The target is a tail protein from a viral metagenome, possibly just one domain of it. Its site combines loops rich in small and polar residues with short stretches of helix and strand.

Target sequence: MKNIFSMDGVPGTTFTMTSTNASQALTAASLLSANGNRAIAALITCETNDVKFVFGTTPVSSGLGHVLGIGASIMINNSAGLKSFRFISSTADAHGVLQITPFFEPGR

Starting antibody Fv: VH: EVQLVESGGGLVQPGGSLRLSCAASGYTHSNPIMHWVRQAPGKGLEWIGGINMVNGYKIFSPKFKGRFTISADTSKNTAYLQMNSLRAEDTAVYYCARWSNNMIDYYWGQGTLVTVSS VL: DIQMTQSPSSLSASVGDRVTITCRASSSVDSSFYHWYQQKPGKAPKLLIYSDSYLASGVPSRFSGSRSGTDFTLTISSLQPEDFATYYCQQHDSEDEIATFGQGTKVEIK

Predicted complex (target, then binder):
């Protein structure tokens, strides 16, 4: 039976980020374990206002990017996706809050 | 409201040691790194390093690696800068700061003066 | 390590003047973010501009920032009495959390 979690990770500390009118990466320091190992996945939930996101390029308010709506969640299932994740407020000056939980390899 | 308060500055002789503290009050979910920045009299800002207040991971400017160490007591929401083998050129105001790449969360303390002289 | 070279080191200006300060990064790094700070004597630095051109909360619109490649510019369109201060650019690498400041520009009353 496949677990309801598609990943082998152990949850780390939940942190938040508030979107702005500028493109942002996830806080790299919050994606490290106490041993300095990188997260292998993260659960991200959006609150307050919609956010736009992309991988490997620059999102634009009211432009390029997938919409992550209020109350919506995404799971990023690899370190490369976490590193390349970029987000911005979907509408200028209407900032969203991301709740982010990293997951780490067991025993790491 | 987040506030940062540095302490432990003072007069010390060359070759001496000093430990600075940075106590944070108030609450933030999003800014895990406590940075140390110094400013010599009449000079610019110089980043020393930082510590992740959640997991203890440390980051240093290559210039300061070796003589300075950074630690934290997460139960007290306090970071420490241990300075050893102090020299006259280490005379500066030492700030602690929190910031992120999004800069919505940024905070600076008011600084603590360290004077290294005979 | 990225070096930030800031110019001029000082300038004299009158209230109402347009002031321009520049920084140059030694190389381009995709994970880097670039900011501007204002510092008054005896005070901690205050954030003015983040991510090249965005105003920090509560910063007057007379401040603006721009970027062309590795060249970064802070502009004050009409200098006010409270703007006499030292200004710093900062580079922050979001992957390794290393930060680097420019040398500063002192804006003095003429």

Binder residues carry H: (heavy) or L: (light), numbered sequentially along each chain; target residues have no prefix. Every structure is computed, and every outcome comes from comparing modelled interfaces, with nothing measured. Each round modifies the best design so far and is judged against it.

What does L:p.Glu97Leu do in CDR-L3?

Prediction: Binding is expected to weaken. The glutamate packs against Ala29, and leucine yields no reliable pose. This edge may prefer a polar group, though the contact alone does not explain the loss.

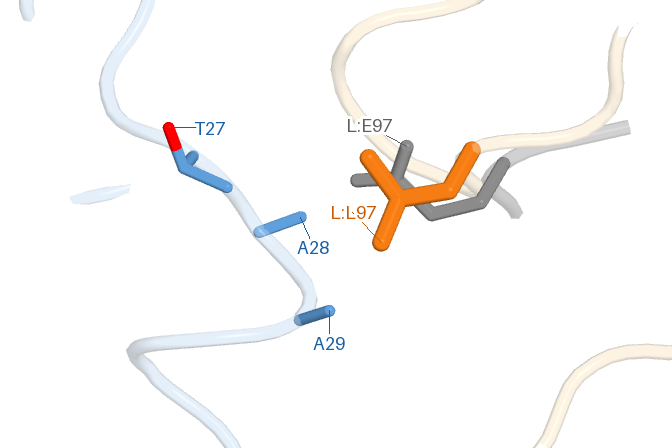
L:p.Glu97Leu near Thr27, Ala28 and Ala29, with the old side chain gray, the new one orange and target residues blue. Here and below, any dashes link polar atoms that lie close in one sampled model; the text follows the consensus of the predictions, so the two can differ.

How do H:p.Tyr57Lys, H:p.Ile104Asn and L:p.Ser51His fare together?

Prediction: They are expected to hurt. H:Tyr57 lies against Leu32 and Gly36, H:Ile104 against Thr18 and Thr20, and L:Ser51 grazes Ala22. The variant's placement is uncertain, perhaps because polar groups replace hydrophobic packing.

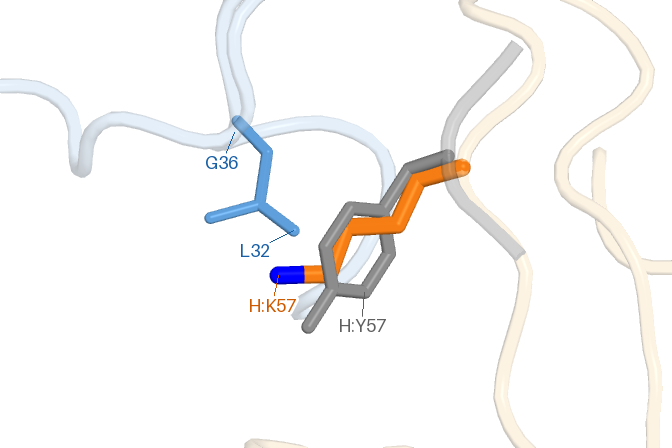
H:p.Tyr57Lys with Leu32 and Gly36.

What about H:p.Asn52His with L:p.Asp30Glu?

Prediction: The pair is predicted to stabilize the complex and is carried forward. In CDR-H2, asparagine's hydrogen bond to the Ala29 backbone gives way to a histidine that packs on Ala29 and Ser30 and hydrogen-bonds to Ser30. In CDR-L1, glutamate reaches Arg86 for a salt bridge, where aspartate had no steady partner. H:Tyr57 loses Gly36. Either substitution could supply the gain.

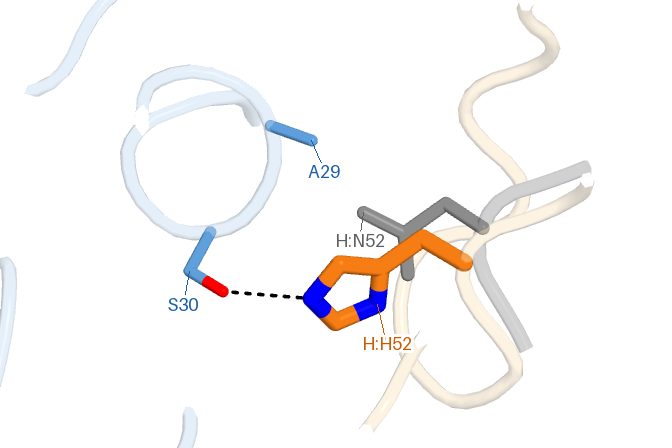
H:p.Asn52His with Ala29 and Ser30.

What follows from H:p.Ser30Thr, H:p.Tyr57Arg and L:p.Phe33Trp?

Prediction: Predicted binding is reduced. H:Ser30 brushes Thr16, H:Tyr57 covers Ala29 and Leu32, and L:Phe33 rests on Gln24. No dependable pose emerges with the replacements, so crowding by tryptophan is only one possible cause.

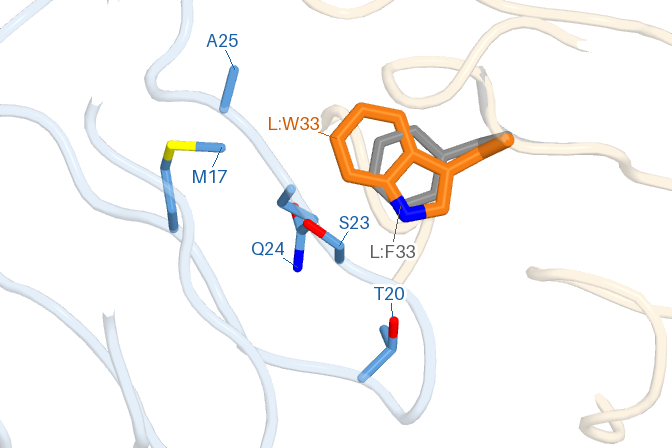
L:p.Phe33Trp, laid onto the earlier pose, with Met17, Thr20 and Ser23 to Ala25.

How does CDR-H1 respond to H:p.His29Tyr?

Prediction: Predicted binding is essentially unchanged, and histidine stays. Both residues hydrogen-bond to Thr16 backbone to backbone, which probably makes the choice of ring unimportant.

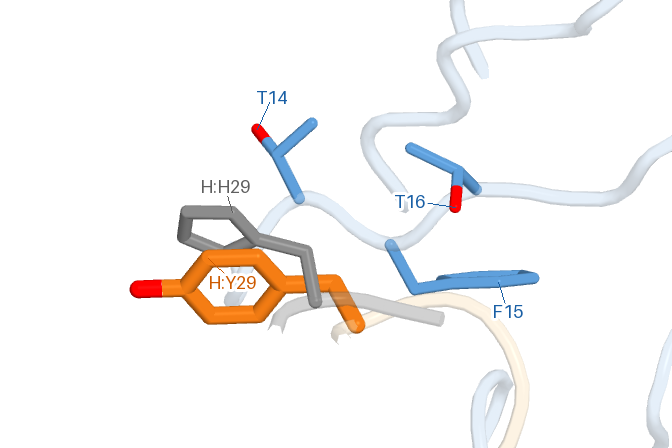
H:p.His29Tyr with Thr14, Phe15 and Thr16.

Where do H:p.Ser30Tyr, H:p.Asn55Pro and H:p.Tyr57Phe lead?

Prediction: The variant is predicted to bind much more weakly, and its pose is unresolved. H:Asn55 hydrogen-bonds to the backbone of Ala29 and Leu32, a job proline cannot do. Bulk beside Thr16 or the loss of the H:Tyr57 hydroxyl may also contribute.

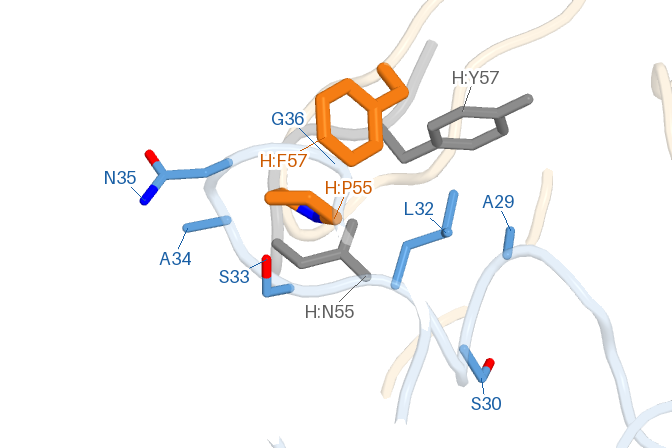
H:p.Tyr57Phe and H:p.Asn55Pro with Ala29, Ser30 and Leu32 to Gly36.

What is the effect of H:p.Ile104Val in CDR-H3?

Prediction: It is expected to make little difference, so isoleucine remains. Isoleucine packs on Thr18, valine on Thr18 and Thr20. Either branched hydrophobic side chain seems adequate against these threonines.

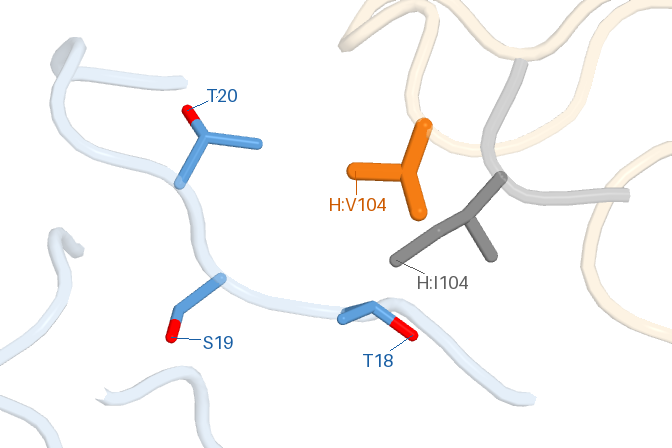
H:p.Ile104Val with Thr18, Ser19 and Thr20.

Suppose we combine H:p.His52Phe, H:p.Asn55Tyr and H:p.Asn102Val?

Prediction: This is predicted to destabilize the complex severely. The original side chains hydrogen-bond to Ser30, the Ala29 and Leu32 backbone, and the Thr18 backbone, respectively. Phenylalanine and valine cannot supply such bonds, and tyrosine is far longer than asparagine, which may explain why no credible pose remains.

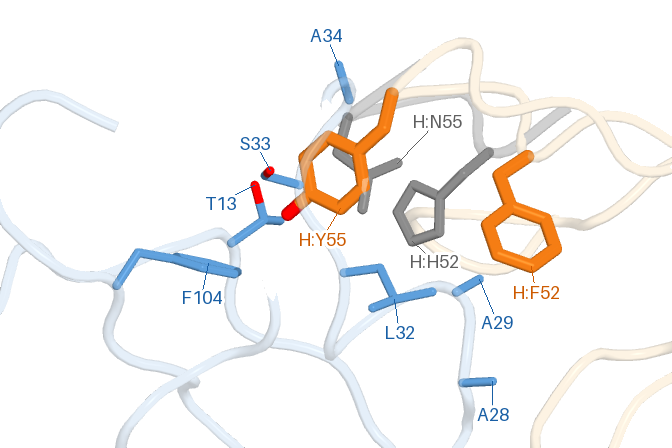
H:p.Asn55Tyr and H:p.His52Phe with Thr13, Ala28, Ala29, Leu32 to Ala34 and Phe104.

What happens with L:p.Tyr54Asp in CDR-L2?

Prediction: Predicted binding falls. Tyrosine packs on Asn21, while the aspartate variant cannot be placed reliably. A negative charge may be unwelcome near the target's Asp93.

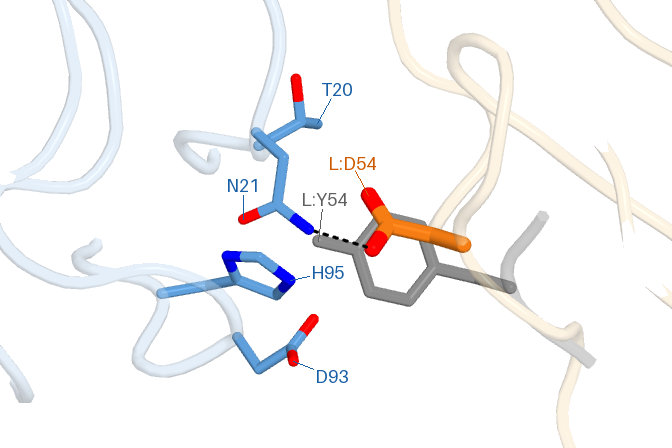
L:p.Tyr54Asp with Thr20, Asn21, Asp93 and His95.

And H:p.Asn55Asp, H:p.Tyr57Val and L:p.Tyr54Pro together?

Prediction: They are expected to hurt badly, leaving the pose in doubt. Aspartate cannot donate hydrogen bonds to backbone carbonyls as asparagine can. The rings that cover Ala29, Leu32 and Asn21 disappear too, so the blame cannot be assigned.

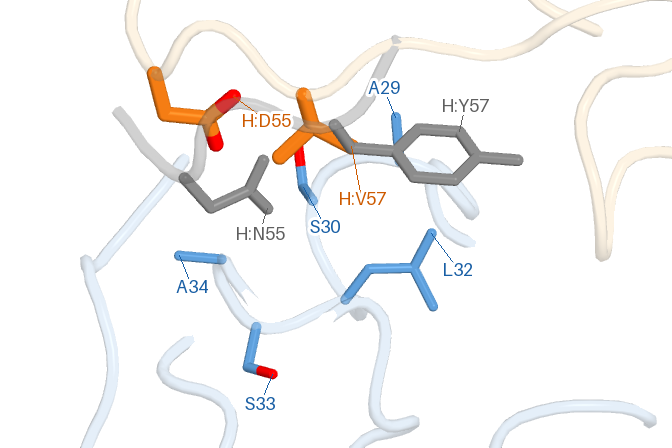
H:p.Asn55Asp and H:p.Tyr57Val with Ala29, Ser30 and Leu32 to Ala34.

What does L:p.Phe33Leu bring to CDR-L1?

Prediction: Predicted binding is greatly improved, and leucine joins the best design so far. Both side chains pack on Gln24, but now H:Asn101 hydrogen-bonds to Gln24, L:Glu30 packs on Thr58, and L:Ser51 packs on Thr20. Leucine may be compact enough to let neighbouring loops settle closer while still reaching Gln24.

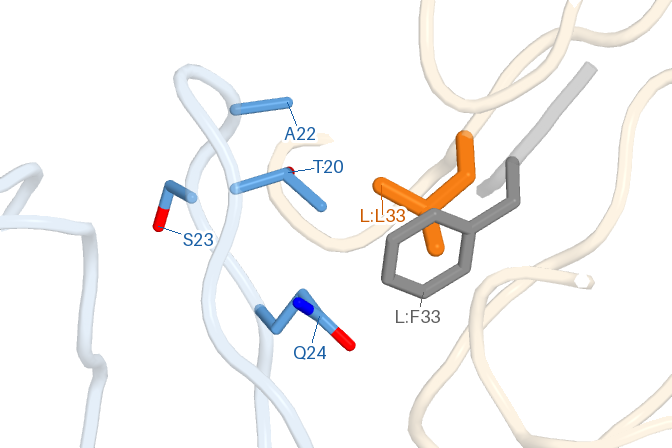
L:p.Phe33Leu with Thr20, Ala22, Ser23 and Gln24.

How does the design take L:p.Asp52Ile with L:p.Glu95Asp?

Prediction: Much weaker binding is predicted. L:Glu95 packs on Ala25, bonds backbone to backbone with Ala28, and forms salt bridges with Lys83 and Arg86. Aspartate only skims Ala28 and Lys83, suggesting that reach matters as well as charge. However, L:Ile52 also loses a faint contact with Ala22. Elsewhere, H:Asn102 replaces H:Asn101 at Gln24, and L:Glu30 loses its Ser23 bond and Thr58 packing.

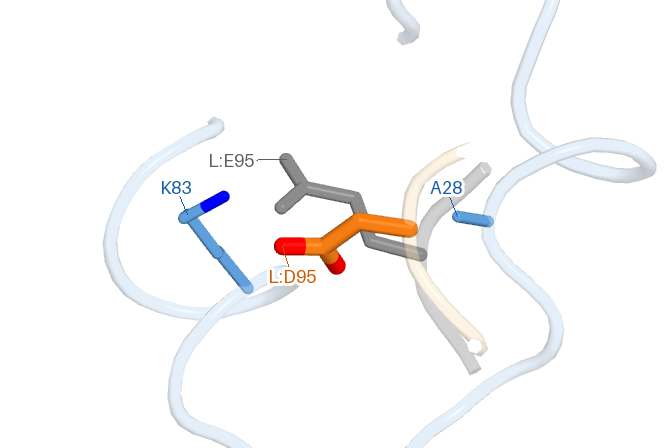
L:p.Glu95Asp with Ala28 and Lys83, the old binder laid onto the new pose.

What comes of L:p.Tyr54Gln?

Prediction: Predicted binding holds about level, and tyrosine is retained. By now the ring packs on Thr20, Asn21, Asp93 and His95. Glutamine keeps the Thr20 and Asn21 packing and the bond to the Asn21 backbone, and adds a hydrogen bond to His95. Other bonds are gained and lost elsewhere. A neutral polar side chain can apparently stand in for the ring.

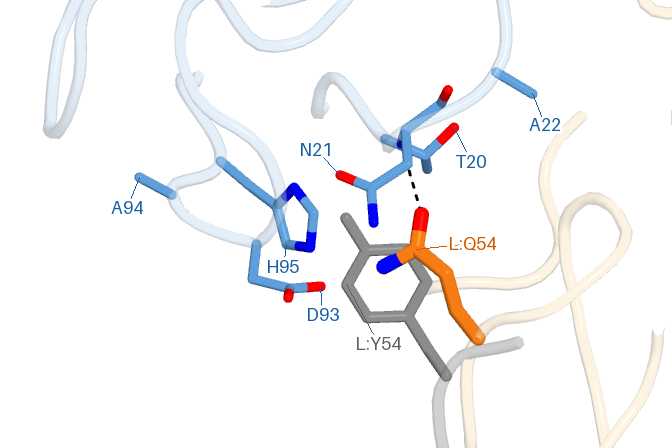
L:p.Tyr54Gln with Thr20 to Ala22 and Asp93 to His95.

What if we make H:p.Ser30Gly in CDR-H1?

Prediction: It is expected to help, and it is kept. Serine grazes Thr16, and glycine grazes Phe15 and Thr16. H:His52 gains packing on the target's Ser30, while H:Ile104 loses His95. These small shifts explain little; glycine may let the loop adopt a more suitable shape.

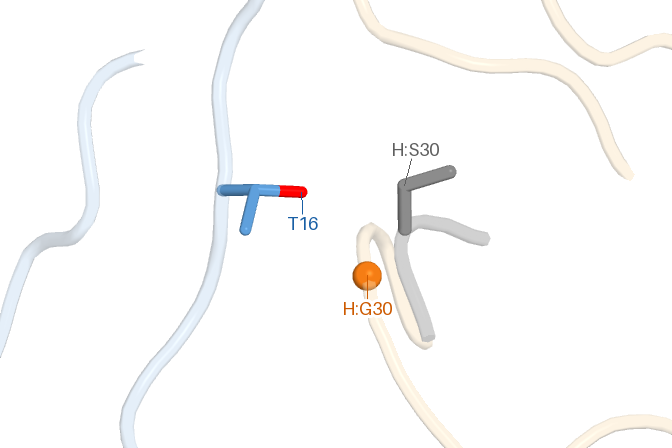
H:p.Ser30Gly with Thr16.

What results from H:p.Ile33Val plus L:p.Leu33Val?

Prediction: Predicted binding drops sharply. The heavy-chain position loses its light touch on Ala29, and the light-chain position goes from packing on Gln24 to merely brushing Ala22 and Gln24. Valine may be too short at either or both.

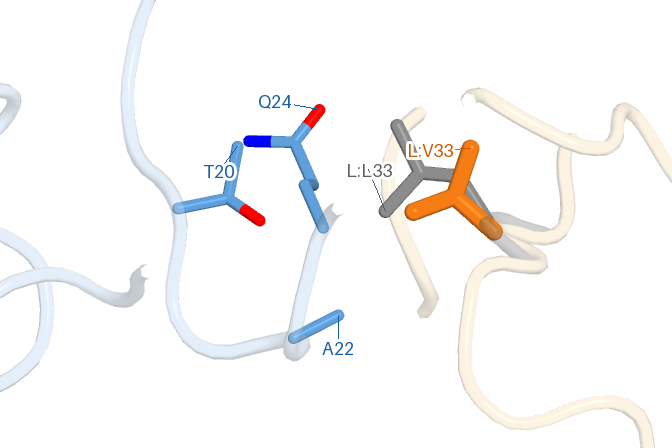
L:p.Leu33Val with Thr20, Ala22 and Gln24.

How do H:p.Tyr57Arg, L:p.Leu33Phe and L:p.Ser94Pro play out?

Prediction: A strongly destabilized complex is predicted, with no trustworthy pose. L:Ser94 packs on Gln24 and hydrogen-bonds to Thr27 and the Ala25 backbone; proline has neither its hydroxyl nor its backbone NH. The set also undoes the favorable leucine substitution and removes the ring from Ala29 and Leu32.

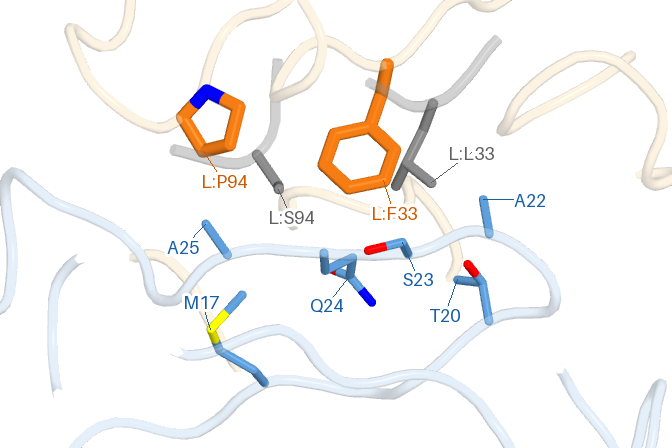
L:p.Ser94Pro and L:p.Leu33Phe with Met17, Thr20 and Ala22 to Ala25.

What do H:p.Met103Gly, L:p.Glu30Asp and L:p.Tyr54Ser do together?

Prediction: The variant is predicted to bind more tightly, and all three are adopted. L:Asp30 keeps the Arg86 salt bridge and the contacts with Ser23 and Thr58, so glutamate's length appears unnecessary here. L:Ser54 gives up the ring's packing and hydrogen-bonds to Asn21 and Asp93. Neither residue at H:103 contacts the target steadily, so any effect there is probably indirect. H:Asn101 loses Met17, and L:Glu95 its bridge to Arg86. No single substitution can be credited.

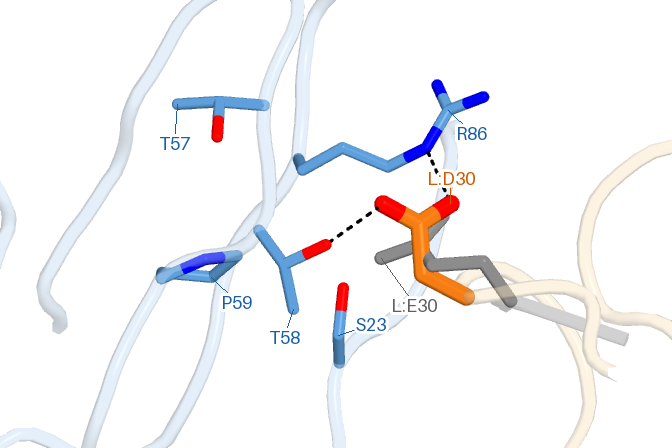
L:p.Glu30Asp with Ser23, Thr57 to Pro59 and Arg86.

This design is the best overall, with a confidently modelled interface and far better predicted binding than the start. It carries H:p.Ser30Gly, H:p.Asn52His, H:p.Met103Gly, L:p.Phe33Leu and L:p.Tyr54Ser, with L:30 back at its original aspartate.

Final design: VH: EVQLVESGGGLVQPGGSLRLSCAASGYTHGNPIMHWVRQAPGKGLEWIGGIHMVNGYKIFSPKFKGRFTISADTSKNTAYLQMNSLRAEDTAVYYCARWSNNGIDYYWGQGTLVTVSS VL: DIQMTQSPSSLSASVGDRVTITCRASSSVDSSLYHWYQQKPGKAPKLLIYSDSSLASGVPSRFSGSRSGTDFTLTISSLQPEDFATYYCQQHDSEDEIATFGQGTKVEIK

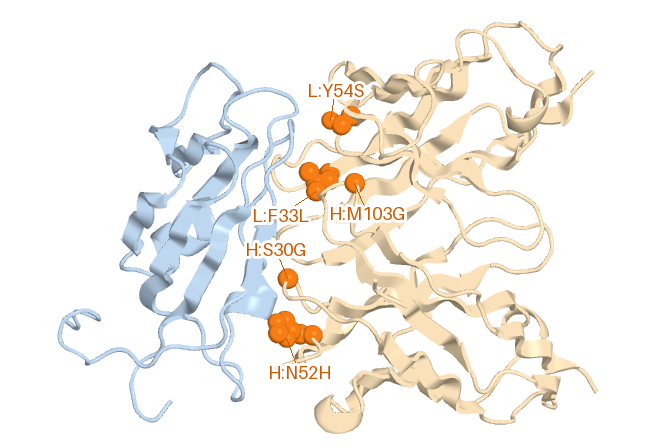
The whole final complex, target pale blue and binder pale orange, with side chains that differ from the start as orange spheres.

So what does this target want from a binder? Around Gln24, the predictions favor a medium-sized hydrophobic side chain, with leucine at L:33 the largest single gain, supported by hydrogen bonds from H:Asn101 to Gln24 and from L:Ser94 and L:Glu97 to Thr27. For the stretch from Ala29 to Leu32, they favor H:His52 and H:Asn55 for hydrogen bonding and H:Tyr57 for packing, although these positions were changed only in combinations. They favor acids facing the basic residues, L:Glu95 at Lys83 and either acid at L:30 for Arg86. Near Asn21 and Asp93 they favor a neutral hydrogen-bonding residue at L:54, and beside Thr16 a glycine at H:30.

The predictions argue against aspartate at L:54, leucine at L:97 and phenylalanine at L:33. More tentatively, they disfavor shortening L:Leu33 or L:Glu95, and placing proline where a residue donates hydrogen bonds to the target.